Recognition of a bacterial cupin domain by a nanobody

The target was a bacterial cupin domain-containing protein with this sequence: MAEKIRESSAAHIGVVAARTEVDKITSGLRSAPLFEHGTLLVKFYAPRGHDAQTPHTRDEVYVIAQGRGTFFDGSERRPFVAGDMLFVAAGITHRFEQFSDDFGTWVMFYGPEGGEH

The starting binder was a nanobody (VHH) with this sequence: QVQLQESGGGLVQPGGSLRLSCAASGFLVRYMWMSWVRQAPGEGREWVSGIYNPRGIKDYADSVKGRFTIARDNVKNTLYLLMDSLKSDDTAVYYCAKRRRSDGTPDSVDADSWGQGTQVTVSS

Structure prediction before any mutation:
Amino acid sequence: MAEKIRESSAAHIGVVAARTEVDKITSGLRSAPLFEHGTLLVKFYAPRGHDAQTPHTRDEVYVIAQGRGTFFDGSERRPFVAGDMLFVAAGITHRFEQFSDDFGTWVMFYGPEGGEH
Amino acid sequence: QVQLQESGGGLVQPGGSLRLSCAASGFLVRYMWMSWVRQAPGEGREWVSGIYNPRGIKDYADSVKGRFTIARDNVKNTLYLLMDSLKSDDTAVYYCAKRRRSDGTPDSVDADSWGQGTQVTVSS
């Protein structure tokens, strides 16, 4: 017999739900995995005080959801605000600096280990 | 970081039923690849069942098909394994696992997060 209702093949995750999961993290980075499909992994990242992340092995995209600050991309420092998109290639040292208390960002990892060539 | 906590194991007679629960914290179960993996005494880890997003497709090891059902409750952010018609061969510690996304293998025993496990004992 045919299935009554199937789960949607689409996803919709609000910033409130994302922050709720981040706020449950008690140790380590305040980075909550929320969605994955193929090589794509979506997280929400909301560090407090200091950004203690280390370089990642895949290419990543940030889309700033809330807040402001300075982004160090391994060579330059540039201000960011909500709505900005930031790209970081695999292996590159980067960090958020002097960010506001309400800072939070979507993080999308994709592609192969070591990044695209 | 993320946390997984299994519960619901116990001692049961052959033919009995159990429901295992895995409460998740720090990530959303709804959109993650999740699985149950078991380890019998003196054995390696054996993949039991998985649920794969975005469609929520469920898959089972041949040894448990028709007897076990994987499910999730997205409101409670909890994964379940409903086990019916239990056999002595099902005796093991059962782990909830958040899959390592990069290998692509449905029946992989690799994971980036594990619970502590819950013991299931089926004794004749």

The site centered on a target strand running from Ala32 to His37, where nonpolar Pro33, Leu34 and Phe35 preceded acidic Glu36. Around it lay the loop from Ser9 to Ile13, helical Glu21 and Lys24, the turn at Gly38 and Thr39, and Leu41 and Arg58. Residues are numbered sequentially along each chain, not by an antibody scheme.

Every structure and binding outcome described here was predicted by computation, not measured. The starting nanobody could not be placed on the target with confidence. Each trial was made from, and compared with, the best design so far.

Trial 1. Tyr31Gln in the binder's CDR1 loop and Arg101Gln in CDR3 were together predicted to impair binding. An aromatic ring and a positive charge gave way to neutral amides. Neither design had a reliable placement, so contacts could not explain the result, and the pair was dropped.

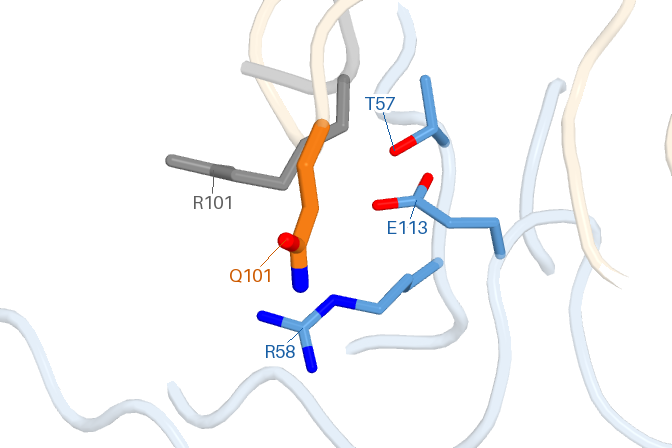
Arg101Gln near target Thr57, Arg58 and Glu113, with the old binder laid onto the new pose, the old side chain gray, the new one orange and target residues blue. Only one of the repeated predictions is pictured each time, with dashes for its possible hydrogen bonds; some don't hold up in repeat predictions, and the text doesn't count them.

Trial 2. Phe27Tyr in CDR1 made the nanobody less likely to bind, by the model. The mutation added only a hydroxyl to the ring, but its surroundings were uncertain both before and after. Phe27 was retained.

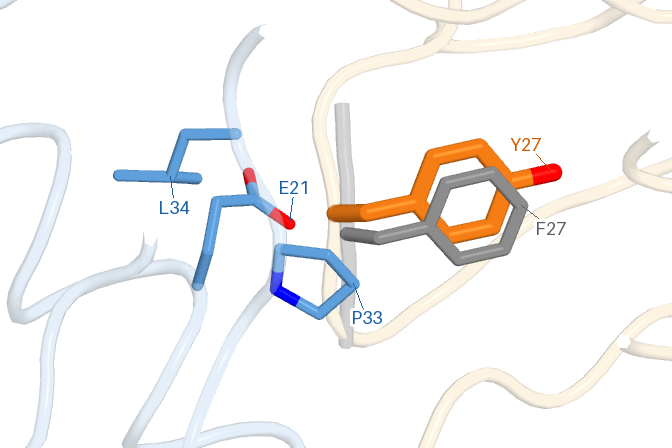
Phe27Tyr with target Glu21, Pro33 and Leu34.

Trial 3. With Leu28His and Met32Leu, both in CDR1, the design was predicted to bind worse. One mutation made a nonpolar position more polar, and the other replaced a flexible side chain with a branched one. No dependable arrangement emerged to show which mattered, and both were discarded.

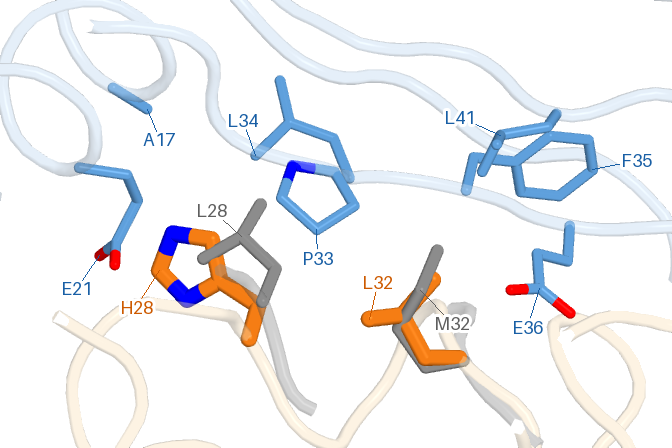
Leu28His and Met32Leu with target Ala17, Glu21, Pro33 to Glu36, and Leu41.

Trial 4. Phe27Leu and Leu28Phe, which swapped neighboring CDR1 side chains, left predicted binding about unchanged. The variant did take up a defined position, with Leu27 against target Pro33 and Phe28 against target Ile13, Ala17, Glu21 and Leu34. These largely nonpolar contacts brought no overall advantage, and the starting nanobody remained the best design so far.

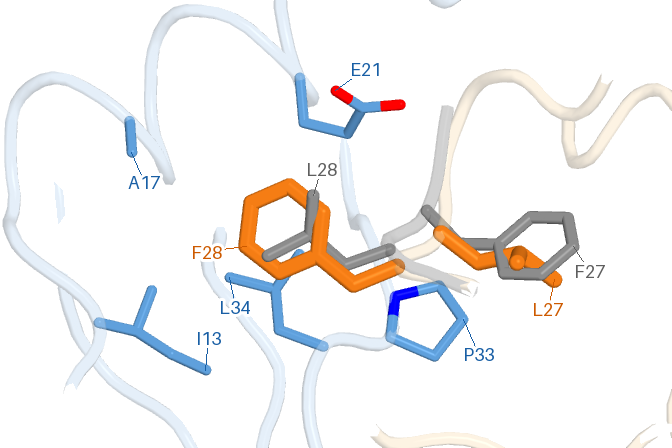
Phe27Leu and Leu28Phe with target Ile13, Ala17, Glu21, Pro33 and Leu34.

Trial 5. Gly26Val in CDR1 was predicted to destabilize the complex and was not kept. Valine restricts a backbone that glycine leaves flexible, which may have mattered, but neither design offered trustworthy contacts to examine.

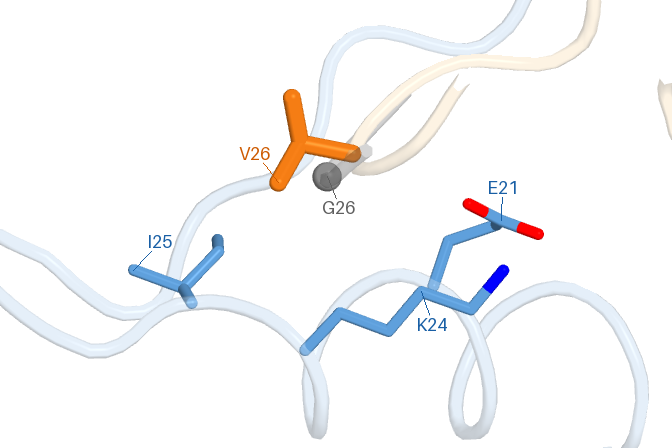
Gly26Val with target Glu21, Lys24 and Ile25.

Trial 6. Gly26Asn, at the same position, was predicted to impair binding. The placement again stayed unresolved. Since polar and nonpolar replacements had both fared poorly, glycine's small size or flexibility may have suited this loop, and Gly26 stayed.

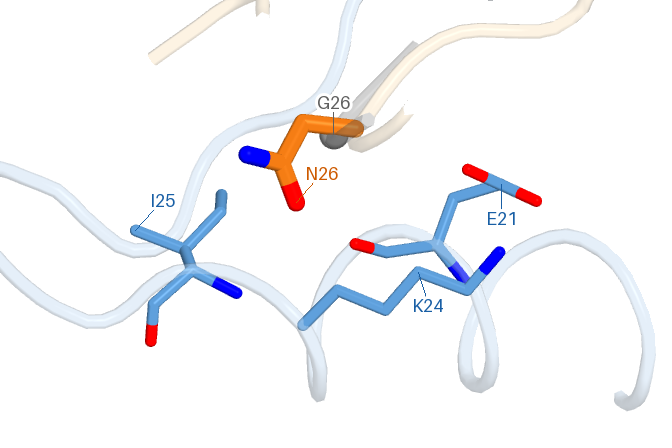
Gly26Asn with target Glu21, Lys24 and Ile25.

Trial 7. Pro54Phe in CDR2 and Arg101His in CDR3 were together predicted to improve binding. The nanobody, previously unsettled, now had a clear position on the target. Phe54 rested against target Ser9, Ala10, Phe35 and His37, where a broad ring plausibly fitted among small and aromatic residues. His101 lay against target Glu36 and Thr39 and formed hydrogen bonds to Glu36 and the backbone of Gly38, a polar setting suited to imidazole. Neither mutation could be credited alone, and both were carried forward.

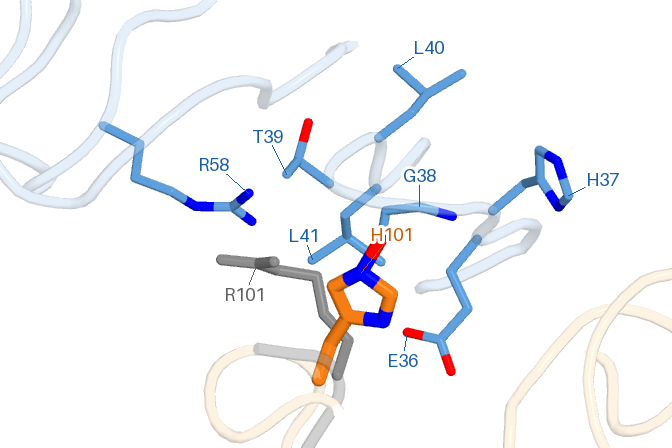
Arg101His with target Glu36 to Leu41 and Arg58.

Trial 8. Phe54Pro with His101Phe made the design far less likely to bind, by the model. Restoring proline removed the ring that had met target Phe35 and His37, while phenylalanine at binder position 101 could not reproduce histidine's side-chain hydrogen bonds. The defined placement was lost, and the pair was rejected.

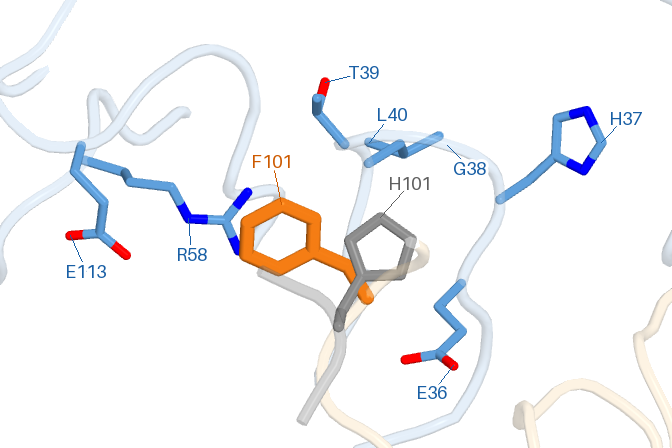
His101Phe with target Glu36 to Leu40, Arg58 and Glu113.

Trial 9. The combination of Phe54Arg in CDR2 and Ser102Ala in CDR3 was predicted to bind worse. Ser102 had made no persistent target contact, whereas Phe54 had touched both loop and strand. Putting a charge in place of that ring was thus the likelier cause, though it was not tested alone. The variant could not be placed reliably and was set aside.

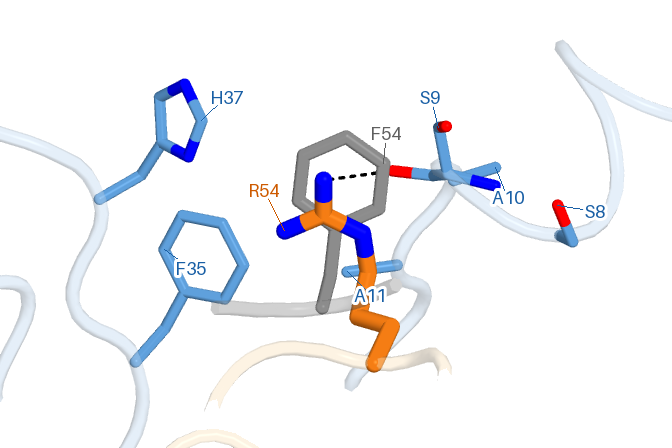
Phe54Arg with target Ser8 to Ala11, Phe35 and His37.

Trial 10. Phe54Pro and His101Val were predicted to destabilize the complex greatly. Proline lacked the aromatic surface that had covered target Phe35 and His37, and valine's side chain could not hydrogen-bond to target Glu36 or Gly38. Either loss might have explained why the binder's position became uncertain. Phe54 and His101 were retained.

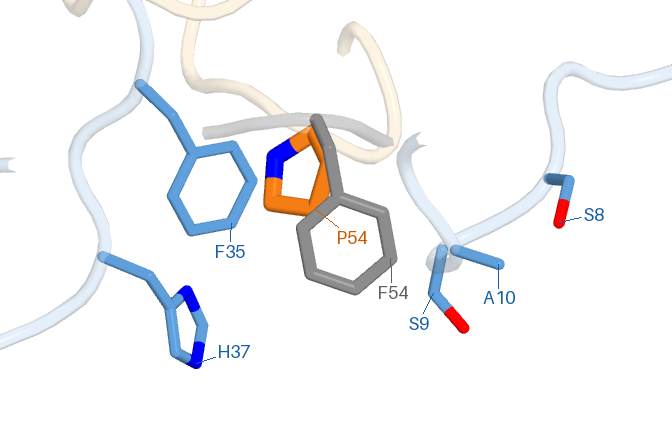
Phe54Pro with target Ser8 to Ala10, Phe35 and His37.

Trial 11. Leu28Thr in CDR1 and Phe54Gln in CDR2 were predicted to impair binding severely. Leu28 had nestled against target Ile13, Glu21 and Leu34, with a backbone hydrogen bond to Pro33. Both mutations put polar groups where hydrophobic side chains had met the target, probably weakening the packing. No clear binding geometry survived, and neither was kept.

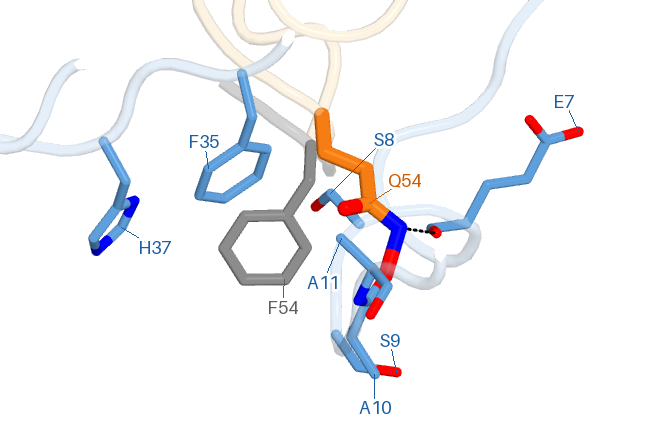
Phe54Gln with target Glu7 to Ala11, Phe35 and His37.

Trial 12. With Tyr31Gln alone, the design was predicted to bind far worse. In CDR1, Tyr31 had lain against target Ala11, Ile13 and Phe35 while its backbone hydrogen-bonded to that of Glu36. The variant had no reliable placement. Glutamine could in principle make the same backbone bond, so the missing ring was the likely cause, and Tyr31 stayed.

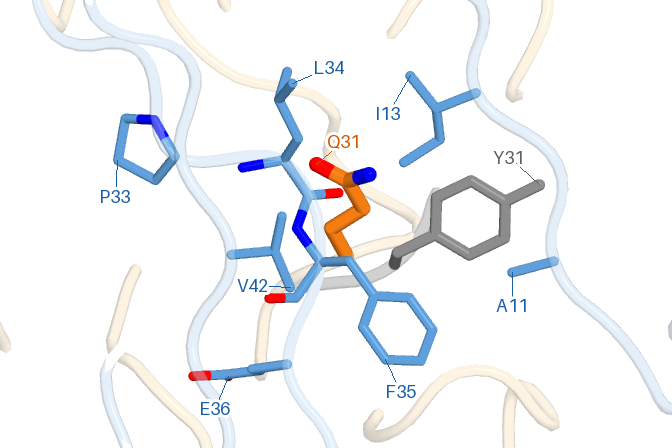
Tyr31Gln, with the variant laid onto the earlier design's pose, near target Ala11, Ile13, Pro33 to Glu36, and Val42.

Trial 13. Asn53Gln in CDR2 was predicted to stabilize the complex. Asn53 had only grazed target Glu36 and His37, and the longer Gln53 made no lasting contact. Its binder neighbor Tyr52, however, now leaned on target Glu36 and hydrogen-bonded to that residue's backbone and to His37. The benefit therefore seemed indirect, perhaps through an adjustment of the loop. This variant became the best design so far.

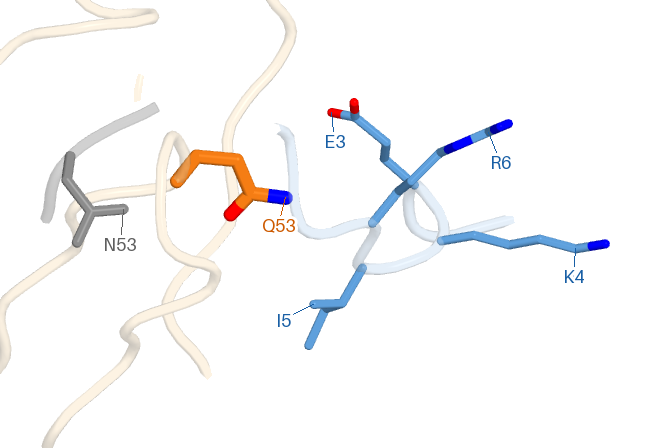
Asn53Gln, with the old binder laid onto the new pose, near target Glu3 to Arg6.

Trial 14. Gly26Glu in CDR1 and Lys58Phe in CDR2 left the nanobody less likely to bind, by the model. Glu26 kept the backbone hydrogen bond to target Glu21 and added contact with Lys24 and Ile25, while binder Phe58 lost the lysine's contact with target Ile5. Elsewhere, binder Tyr80 reached target Ala2, but binder Gln1, Val2 and Ser25 lost their respective contacts with target Ser27, Pro33 and Lys24. The losses may have outweighed the gains, and both mutations were dropped.

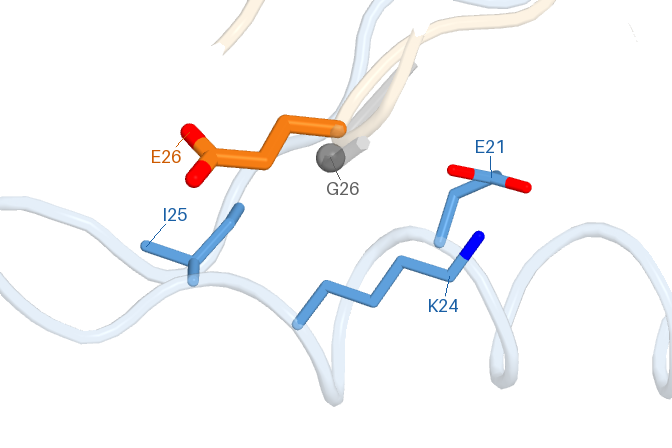
Gly26Glu with target Glu21, Lys24 and Ile25.

Trial 15. Arg55Ser in CDR2 was predicted to destabilize the complex sharply. Arg55 had rested against target His37, and with serine the nanobody had no settled position. The short side chain probably could not reach the histidine ring, although that contact hardly explained so large an effect. Arg55 was retained.

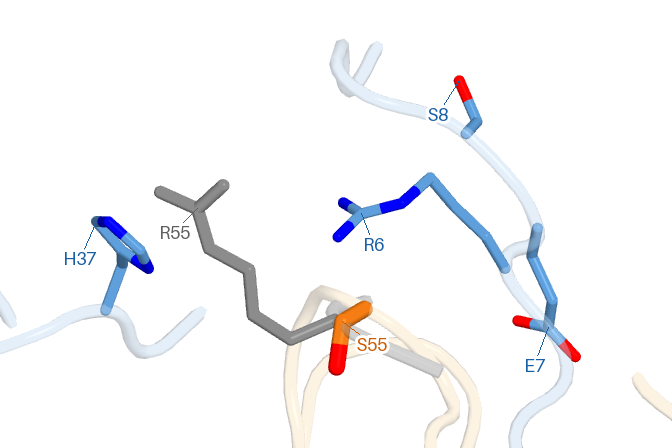
Arg55Ser with target Arg6, Glu7, Ser8 and His37.

Trial 16. Ile57Thr in CDR2 and Gly104Lys in CDR3 were predicted to improve binding greatly. Neither position touched the target consistently, before or after. Binder Gln53, however, gained contact with target Glu36 and a hydrogen bond to the backbone of Gly38, and binder Phe54 formed a backbone-to-backbone hydrogen bond with target Glu36. Binder Val2, Ser25 and Trp33 lost their respective packing against target Pro33, Lys24 and Glu36. A better seating of CDR2 may have produced the gain, but the contacts did not show how either mutation contributed. Both were kept.

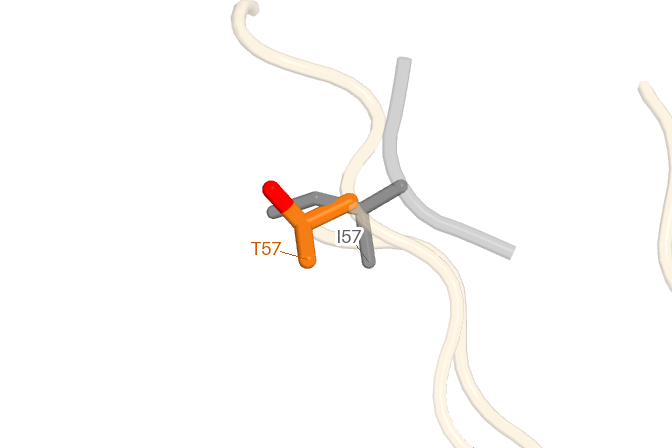
Ile57Thr, with no target residue close enough to be drawn.

The best design overall came from trial 16 and carried Asn53Gln, Pro54Phe, Ile57Thr, Arg101His and Gly104Lys. It had a confidently modelled interface and was predicted to bind far better than the starting nanobody.

Its sequence was: QVQLQESGGGLVQPGGSLRLSCAASGFLVRYMWMSWVRQAPGEGREWVSGIYQFRGTKDYADSVKGRFTIARDNVKNTLYLLMDSLKSDDTAVYYCAKRRHSDKTPDSVDADSWGQGTQVTVSS

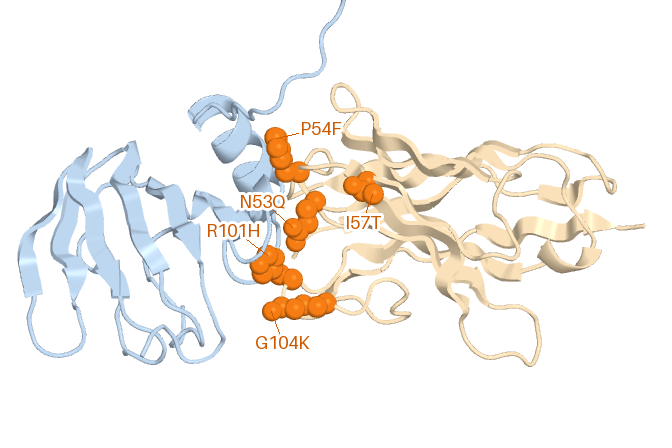
The whole final complex, with the target pale blue, the binder pale orange and the side chains that differ from the start as orange spheres.

The predictions favored a binder that combined hydrophobic packing with backbone hydrogen bonds along the target strand from Pro33 to His37. In CDR1, this meant nonpolar Leu28 against target Ile13 and Leu34, and aromatic Tyr31 against target Ala11, Ile13 and Phe35. Binder Phe27 and Met32 covered more of the strand, and the backbones of binder Gly26 and Trp33 bonded to target Glu21 and Glu36, respectively.

In the other loops, they favored aromatic Phe54 between the target's Ser9 to Ala11 segment and its Phe35 and His37, with the long side chain of binder Arg55 also against that histidine. Polar Gln53 and His101 supplied hydrogen bonds around target Glu36 and the adjoining turn, with His101 finally bonding to target Glu36, Arg58 and the backbone of Thr39. Binder Thr57 and Lys104 were favored as a pair despite making no steady contact.

The clearest changes to avoid, by the model, were replacing the ring of binder Tyr31 with glutamine and shortening Arg55 to serine, each tested alone. Adding a side chain at Gly26 or a hydroxyl at Phe27 was also disfavored. So were polar residues at binder position 28, nonaromatic residues at 54 and nonpolar residues at 101, although those lessons rested on paired mutations.